Interface mutations in an antibody Fv designed against a Pasteurellaceae helicase

The site on this Pasteurellaceae helicase mixes exposed aromatic and aliphatic side chains with acidic ones. A binder must cover the nonpolar surface without leaving carboxylates deprived of water or a polar partner. Every structure and binding outcome described here is computed rather than measured.

Target sequence: MQVEFLEDHFQNISHQFAYFKVGKIDYIIDFSNDIDLLTNLTDNQEILSLINGKQTYTIKFAVKEYYESTQADIELYAAPKGQKFSRNLIKELKEQLESLLYYHYLQYQPECYFFIAERPSLVRMYQKMCDNRHPILNEFQAITKLGHNQDCFIVKTPRYGAR

Starting Fv: VH: QVQLVQSGAEVKKPGASVKVSCKGSGYTIALHFIHWVRQAPGQRLEWIGEIAPSTGEAKYNQKFKGRVTLTVDISASTAYMELSSLRSEDTAVYYCARRLPFSAINIWGQGTLVTVSS VL: DVVMTQSPLSLPVTPGEPASISCRSSQSFDSIWSLSRFNWYLQKPGQSPQLLIYGAAVRASGVPDRFSGSGSGTDFTLKISRVEAEDVGVYYCMQNVRAPVTFGQGTKVEIK

The two are predicted to dock like this:
Amino acid sequence: MQVEFLEDHFQNISHQFAYFKVGKIDYIIDFSNDIDLLTNLTDNQEILSLINGKQTYTIKFAVKEYYESTQADIELYAAPKGQKFSRNLIKELKEQLESLLYYHYLQYQPECYFFIAERPSLVRMYQKMCDNRHPILNEFQAITKLGHNQDCFIVKTPRYGAR
Amino acid sequence: QVQLVQSGAEVKKPGASVKVSCKGSGYTIALHFIHWVRQAPGQRLEWIGEIAPSTGEAKYNQKFKGRVTLTVDISASTAYMELSSLRSEDTAVYYCARRLPFSAINIWGQGTLVTVSS
Amino acid sequence: DVVMTQSPLSLPVTPGEPASISCRSSQSFDSIWSLSRFNWYLQKPGQSPQLLIYGAAVRASGVPDRFSGSGSGTDFTLKISRVEAEDVGVYYCMQNVRAPVTFGQGTKVEIK
């Protein structure tokens, strides 16, 4: 899958984001080098030591409609309401997220990725993705169950090494 | 340099409409949400709504729904706020501001004073 | 609507002294997502608001380290360890968790 990331850069903060579709639901994903927000909120020494001195991107994704809603008081990271996820749709979502991470890595070459699951079902989904990674991510290493609530994840890329 | 430059001050009579422009430079307007916020004299900041330039989809504070319309012209890098059926209590400074998805509002326009007097 | 309540509303300070501003929300912000949408703005005299603190605790680019933010749930605090003349203005807390976006009443900081 070819992915064209939309980019923004302001005051040394970079973002790359893309739209993608799973079933009938449109999503937006954001990669950002502004790690201070999430790491300060976790206040976790293990996480801080793993990312210290490393070029790191955070990953966030959400249902596009909730991101762009005109009326509803809808939580940004809520699960989509208009689609029951079958096994095939969950597999498609996982494959899209893995592909987006891989293509982002090819273009931006960070040393690691950091993300927080915003709800319990995402903790479970991310854990399964880390345990059963697509072969495209064979050289990546996941560290899971991080943070006070065991909802934080780090993915070390092939560039994550002391040199 | 990233900037939001708004149109100049307006004086209107009750019942009229006003349209304020907000021109962005130094960044891609399609990537950001444009918020509109007003501040009446001596009052707190009050959110009017936001628009996603990539889709043209707007979200409104229900207090203003029916009187406010937010639009964007991507080719001109300009967002617009139109407020109709003006009343004296609509006298305020109107600000545009921007944010990225998943981020905070971080750049504000200089503000546009709208005065409604009979 | 989420009501944001600041105290004090007026804060005269002597230069070099600390200042503390409280913001209480009518709804709890306990998740990373909701906390990421809690921010502080400074409006200096005659200027537009400027972002000071985002995500309850992260200083925006160029903001001096004498500013710090903290809090979660319903109670949030902005502190200035040593007030300087350039810190004069009105400080606003803000939430963008639930529509409509709402601001506190503002705290006017002045040099006495």

H: and L: mark the binder's heavy and light chains, each numbered sequentially; unprefixed residues belong to the target. Each round mutates the incumbent, the best design so far, and is judged against it.

Round 1. L:isoleucine 32 to arginine is paired with L:serine 34 to aspartate, both in CDR-L1. The isoleucine packs against Leu41 and Ile116; the serine has no persistent contact. Predicted affinity rises, and this design becomes the incumbent. L:Arg32 retains Leu41 and forms a salt bridge with Asp151, while L:Asp34 stays unengaged. Arginine's nonpolar stem and charged tip plausibly suit this mixed surface, though neither mutation is tested alone.

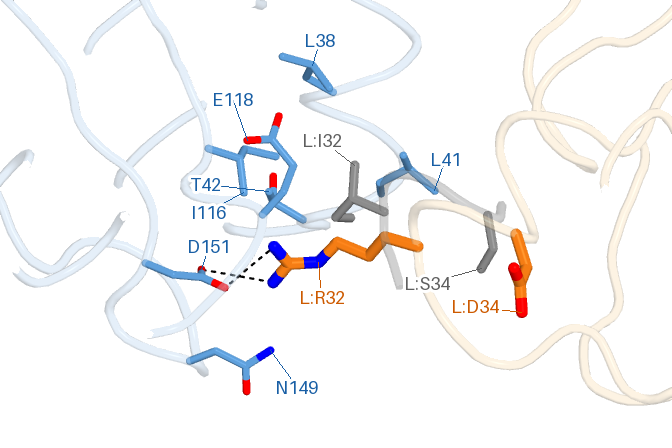
L:isoleucine 32 to arginine and L:serine 34 to aspartate, with old side chains gray, new ones orange, and target residues including Leu41, Ile116 and Asp151 blue. Here and below, any dashes link polar atoms that lie close in one sampled model; only those that persist from model to model count as bonds in the text.

Round 2. H:phenylalanine 33 to tyrosine alters a CDR-H1 contact with Tyr67 and Glu68, and H:proline 101 to tyrosine a CDR-H3 contact with Phe17, Ile28 and Tyr67. The pair is predicted to be deleterious. Those contacts persist and H:Tyr101 adds a hydrogen bond to Tyr19, so the cost may lie in losing proline's backbone constraint.

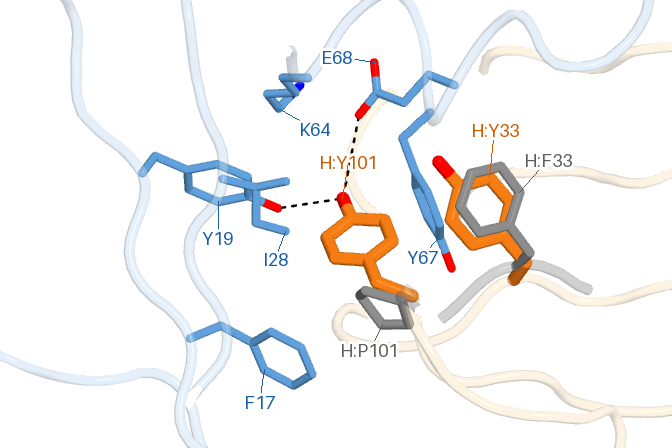
H:proline 101 and H:phenylalanine 33 to tyrosine, with Phe17, Tyr19 and Tyr67.

Round 3. H:asparagine 106 to phenylalanine replaces a CDR-H3 residue grazing Phe10, while L:serine 61 to tyrosine replaces a CDR-L2 residue hydrogen-bonded to the Gln11 backbone. The result is predicted to be neutral, and the incumbent stays. H:Phe106 finds no lasting partner, and L:Tyr61 lies against Gln11 and Asn12, perhaps offsetting the lost bond.

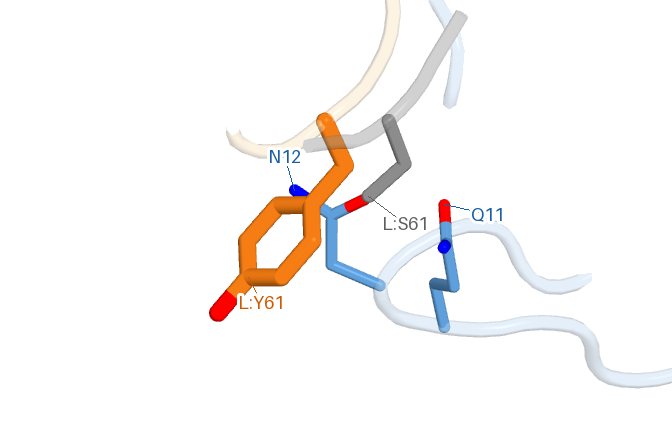
L:serine 61 to tyrosine, with Gln11 and Asn12.

Round 4. H:arginine 99 to glycine accompanies L:tyrosine 54 to valine. The CDR-H3 arginine only brushes Tyr67; the framework tyrosine hydrogen-bonds to Asp34 and rests on Leu37. The variant ranks far lower. Its placement is too uncertain to assign contacts. Glycine may loosen CDR-H3, compounding the loss of the tyrosine.

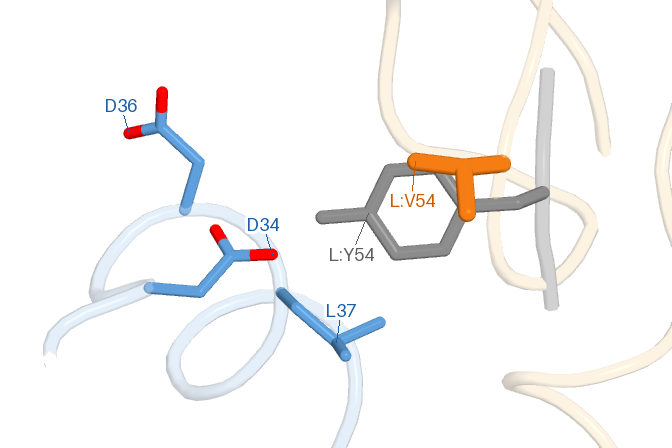
L:tyrosine 54 to valine, with Asp34, Asp36 and Leu37.

Round 5. H:phenylalanine 33 to tyrosine, beside Tyr67 and Glu68, is combined with H:leucine 100 to threonine, where CDR-H3 touches Asp8, His15 and Phe17. The mutations are predicted to be tolerated but are not retained. H:Tyr33 hydrogen-bonds to the backbone of Tyr67 and Ser69, whereas the shorter H:Thr100 scarcely reaches the target. Gain and loss may cancel.

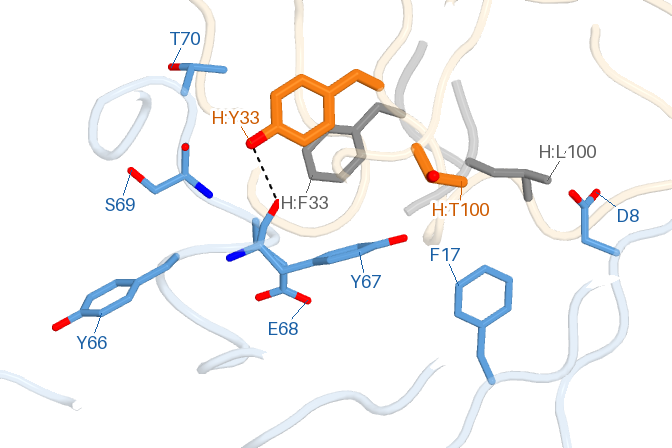
H:phenylalanine 33 to tyrosine and H:leucine 100 to threonine, with Phe17, Tyr67 and Ser69.

Round 6. H:phenylalanine 102 to arginine replaces a CDR-H3 ring whose contacts include Ile28, Asp30, Lys60, Ala62 and Leu76; L:arginine 98 to glycine changes an unengaged CDR-L3 residue. Predicted affinity is essentially unchanged, leaving the incumbent in place. The binder shifts, and H:Arg102 keeps Leu76 while hydrogen-bonding to the backbone of Tyr66 and Ile74, possibly compensating for lost packing.

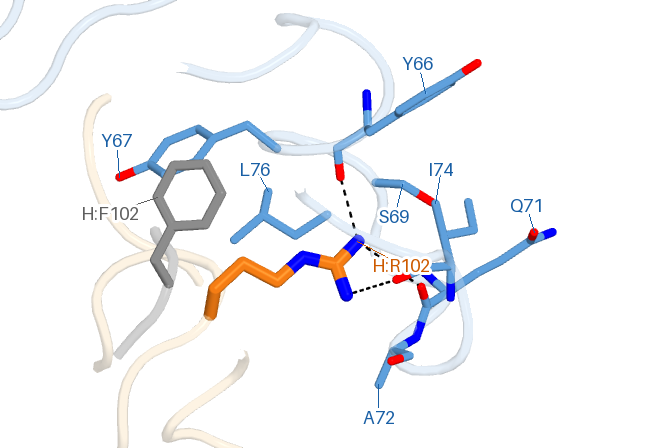
H:phenylalanine 102 to arginine, with Tyr66, Ile74 and Leu76, the old binder superimposed on the new pose.

Round 7. H:phenylalanine 33 to tryptophan and H:isoleucine 107 to tyrosine enlarge residues touching Tyr67 and Glu68, and Phe10, respectively. Together they are predicted to weaken binding greatly. H:Trp33 extends to Ser69 and Thr70 and H:Tyr107 keeps Phe10, but H:Leu100 loses His15 and Phe17. The added bulk may disturb how CDR-H3 sits.

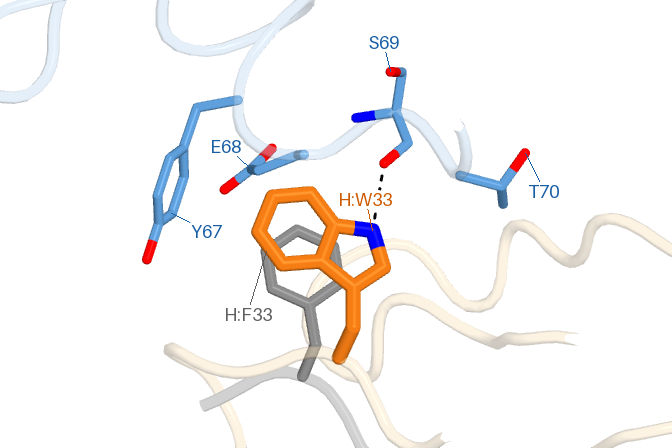
H:phenylalanine 33 to tryptophan, with Tyr67, Glu68, Ser69 and Thr70.

Round 8. H:proline 101 to isoleucine, against Phe17, Ile28 and Tyr67, joins H:phenylalanine 33 to tyrosine, against Tyr67 and Glu68. This design ranks lower. Both positions keep their partners, so contacts offer no explanation. As in round 2, proline may matter for loop shape, although both rounds also carry H:Tyr33.

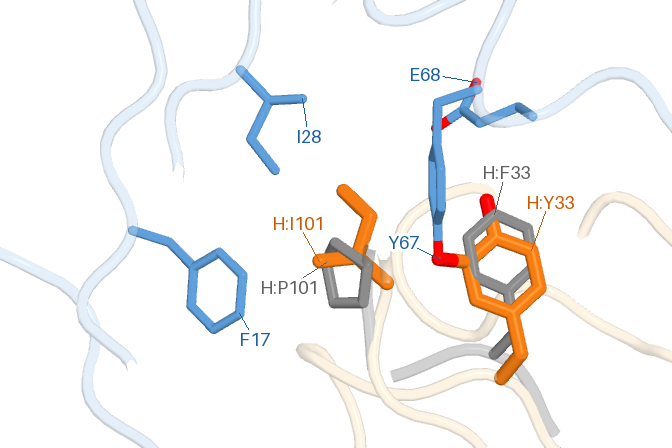
H:proline 101 to isoleucine and H:phenylalanine 33 to tyrosine, with Phe17, Ile28 and Tyr67.

Round 9. H:glutamate 50 to methionine changes a CDR-H2 contact with Thr70, and L:tyrosine 54 to serine changes the partner of Asp34 and Leu37. The combination is predicted to be neutral and is not adopted. H:Met50 keeps Thr70, L:Ser54 disengages, and the binder repositions. New contacts from the heavy-chain amino terminus to Asp8, Phe10 and Gln11 may compensate.

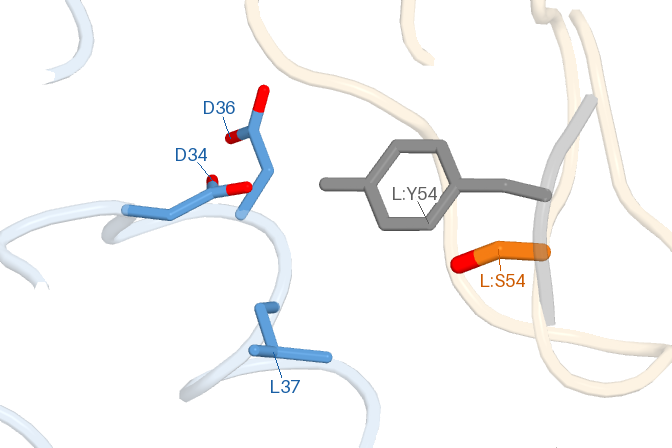
L:tyrosine 54 to serine, with Asp34, Asp36 and Leu37.

Round 10. H:leucine 31 to phenylalanine, at a CDR-H1 contact with Leu6 and Phe17, comes with L:arginine 32 to tyrosine, at Leu41 and Asp151. Predicted affinity falls sharply. H:Phe31 keeps the same partners, and L:Tyr32 touches Leu41 and Ile116 but cannot form the salt bridge. The missing charge probably contributes, and either ring may add strain.

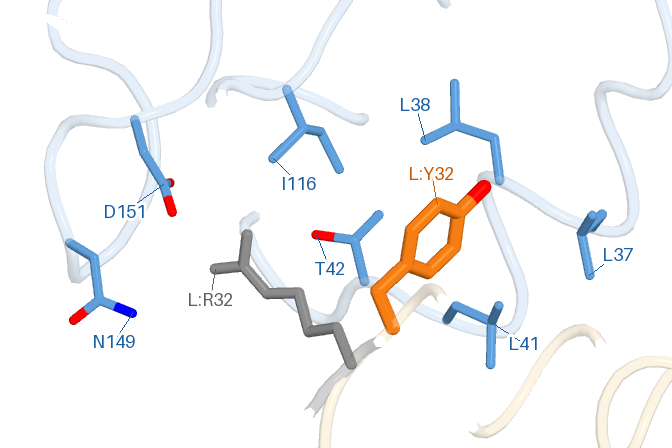
L:arginine 32 to tyrosine, with Leu41, Ile116 and Asp151.

Round 11. H:glutamate 50 to tyrosine, next to Thr70, is paired with L:valine 58 to histidine, where CDR-L2 meets the helical residues Asp36, Leu37 and Asn40. The pair is predicted to be severely damaging. H:Tyr50 still touches Thr70, but the pose changes and L:His58 meets Leu41 instead. One or both rings may be too large for the previous fit.

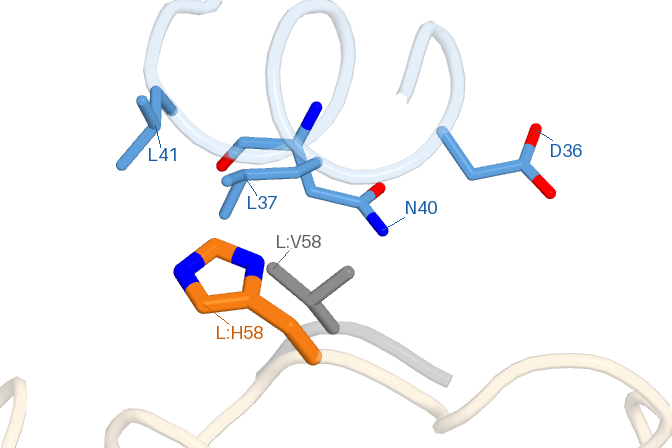
L:valine 58 to histidine, with Asp36, Leu37, Asn40 and Leu41.

Round 12. H:histidine 32 to serine replaces a hydrogen-bond partner of Asp8, and L:arginine 32 to serine the salt-bridge partner of Asp151. These mutations are predicted to weaken binding. H:Ser32 has no stable contact, and L:Ser32 only skims Leu41 and Ile116. Removing partners from both carboxylates is the likely cost, in unknown proportions.

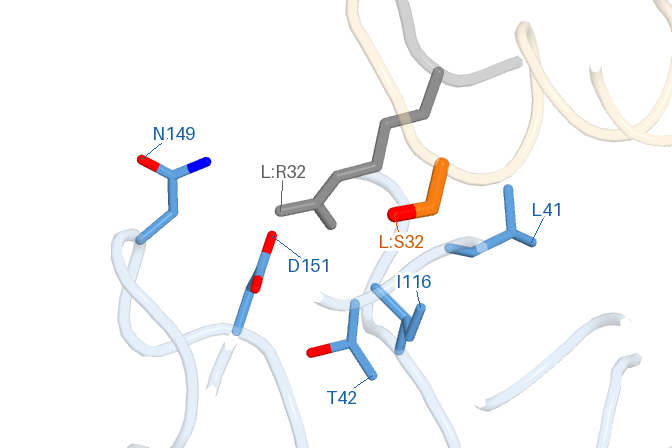
L:arginine 32 to serine, with Leu41, Ile116 and Asp151.

Round 13. H:asparagine 106 to aspartate accompanies L:tryptophan 33 to glutamine. The asparagine grazes Phe10, and the CDR-L1 tryptophan rests on Tyr77. The combination is predicted to be beneficial and becomes the incumbent. H:Asp106 packs against Phe10 and hydrogen-bonds to the Gln11 backbone, while L:Gln33 lightly touches Glu75, Leu76 and Glu118. H:Leu100 gains His9 and Phe10, although H:Arg98 loses its salt bridge to Asp8. A closer fit around Phe10 may explain the gain, but neither mutation is isolated.

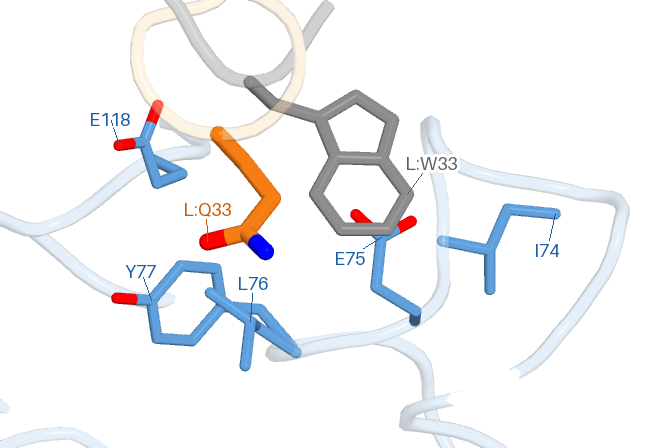
L:tryptophan 33 to glutamine, with Glu75, Leu76, Tyr77 and Glu118.

Round 14. H:alanine 52 to lysine lengthens an unengaged CDR-H2 residue, and H:alanine 104 to phenylalanine enlarges a CDR-H3 contact with Phe10. The design ranks much lower. H:Lys52 forms a salt bridge with Glu68 and H:Phe104 keeps Phe10, but H:Leu100 loses His9 and His15, and H:Thr28 its backbone hydrogen bond to Asp8. Crowding near Phe10 is a plausible cause.

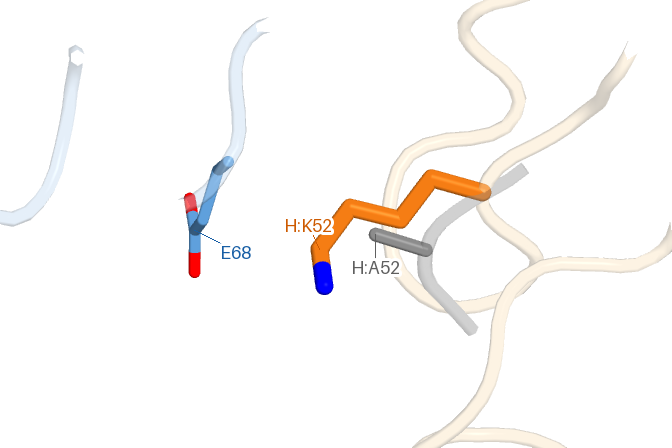
H:alanine 52 to lysine, with Glu68.

Round 15. H:serine 54 to arginine and H:threonine 55 to serine alter CDR-H2, where the original serine lacks a partner and the threonine brushes Lys64. Predicted affinity holds level, and the incumbent remains. H:Arg54 reaches Leu6 and Tyr19, and H:Ser55 hydrogen-bonds to Glu68. These gains may be offset as H:Glu57 approaches the like-charged Glu68 and H:Phe102 loses Phe17 and Ala62.

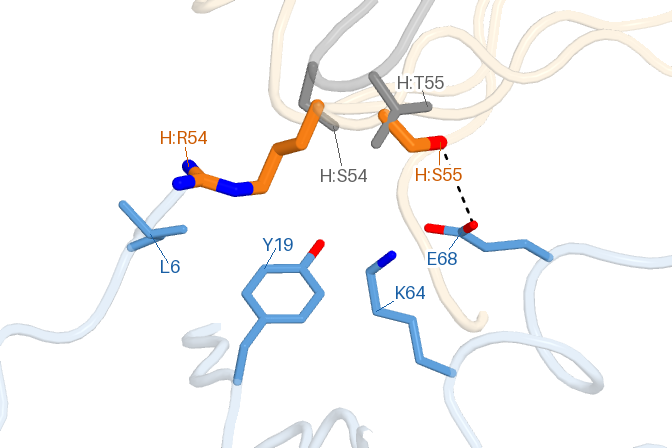
H:serine 54 to arginine and H:threonine 55 to serine, with Leu6, Tyr19 and Glu68.

Round 16. H:glutamate 57 to threonine, at an unengaged CDR-H2 position, is combined with H:alanine 104 to phenylalanine, against Phe10. The result is predicted to be strongly deleterious. H:Thr57 stays unengaged and H:Phe104 touches Phe10, while H:Leu100 loses His9 and Phe10. The parallel with round 14 suggests that the shared phenylalanine crowds the loop, though it is never tested alone.

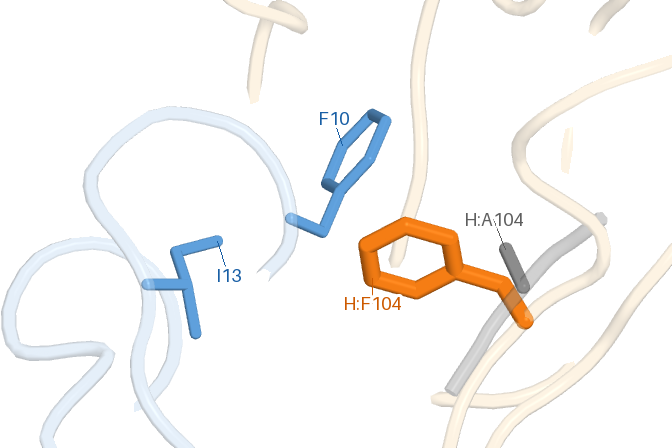
H:alanine 104 to phenylalanine, with Phe10 and Ile13.

The best design is that of round 13, carrying L:Arg32, L:Gln33, L:Asp34 and H:Asp106. It ranks far higher than the start, and its interface is predicted with confidence, although L:Asp34 sits near the like-charged Glu75.

Final Fv: VH: QVQLVQSGAEVKKPGASVKVSCKGSGYTIALHFIHWVRQAPGQRLEWIGEIAPSTGEAKYNQKFKGRVTLTVDISASTAYMELSSLRSEDTAVYYCARRLPFSAIDIWGQGTLVTVSS VL: DVVMTQSPLSLPVTPGEPASISCRSSQSFDSRQDLSRFNWYLQKPGQSPQLLIYGAAVRASGVPDRFSGSGSGTDFTLKISRVEAEDVGVYYCMQNVRAPVTFGQGTKVEIK

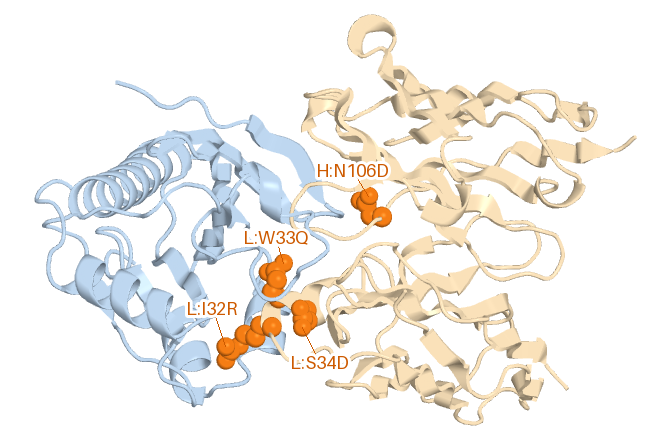
The final complex, with the target pale blue, the binder pale orange, and side chains differing from the start as orange spheres.

The predictions favor a CDR-H3 fitted closely over Phe10, His15 and Phe17, with nonpolar H:Leu100, rigid H:Pro101 and small H:Ala104. They also favor H:Asp106 at the Gln11 backbone, together with polar L:Gln33. Around this core, the preferred designs place cationic L:Arg32 by Leu41 and Asp151, H:His32 by Asp8, aromatic H:Phe33 on Tyr67, and compact L:Val58 against the helix at Leu37. H:Leu100, H:Phe102 and L:Tyr54 carry much of the modelled packing, yet each can be replaced in a paired mutation when other contacts form.

The predictions disfavor designs that lose L:Arg32 or H:Pro101, or that introduce H:Phe104. They also disfavor the combinations H:Gly99 with L:Val54, H:Trp33 with H:Tyr107, and H:Tyr50 with L:His58. Because every mutation is tested in a pair, preferences at single positions remain inferences. Overall, they point to matching the target's polar groups while preserving the existing fit, rather than adding aromatic bulk.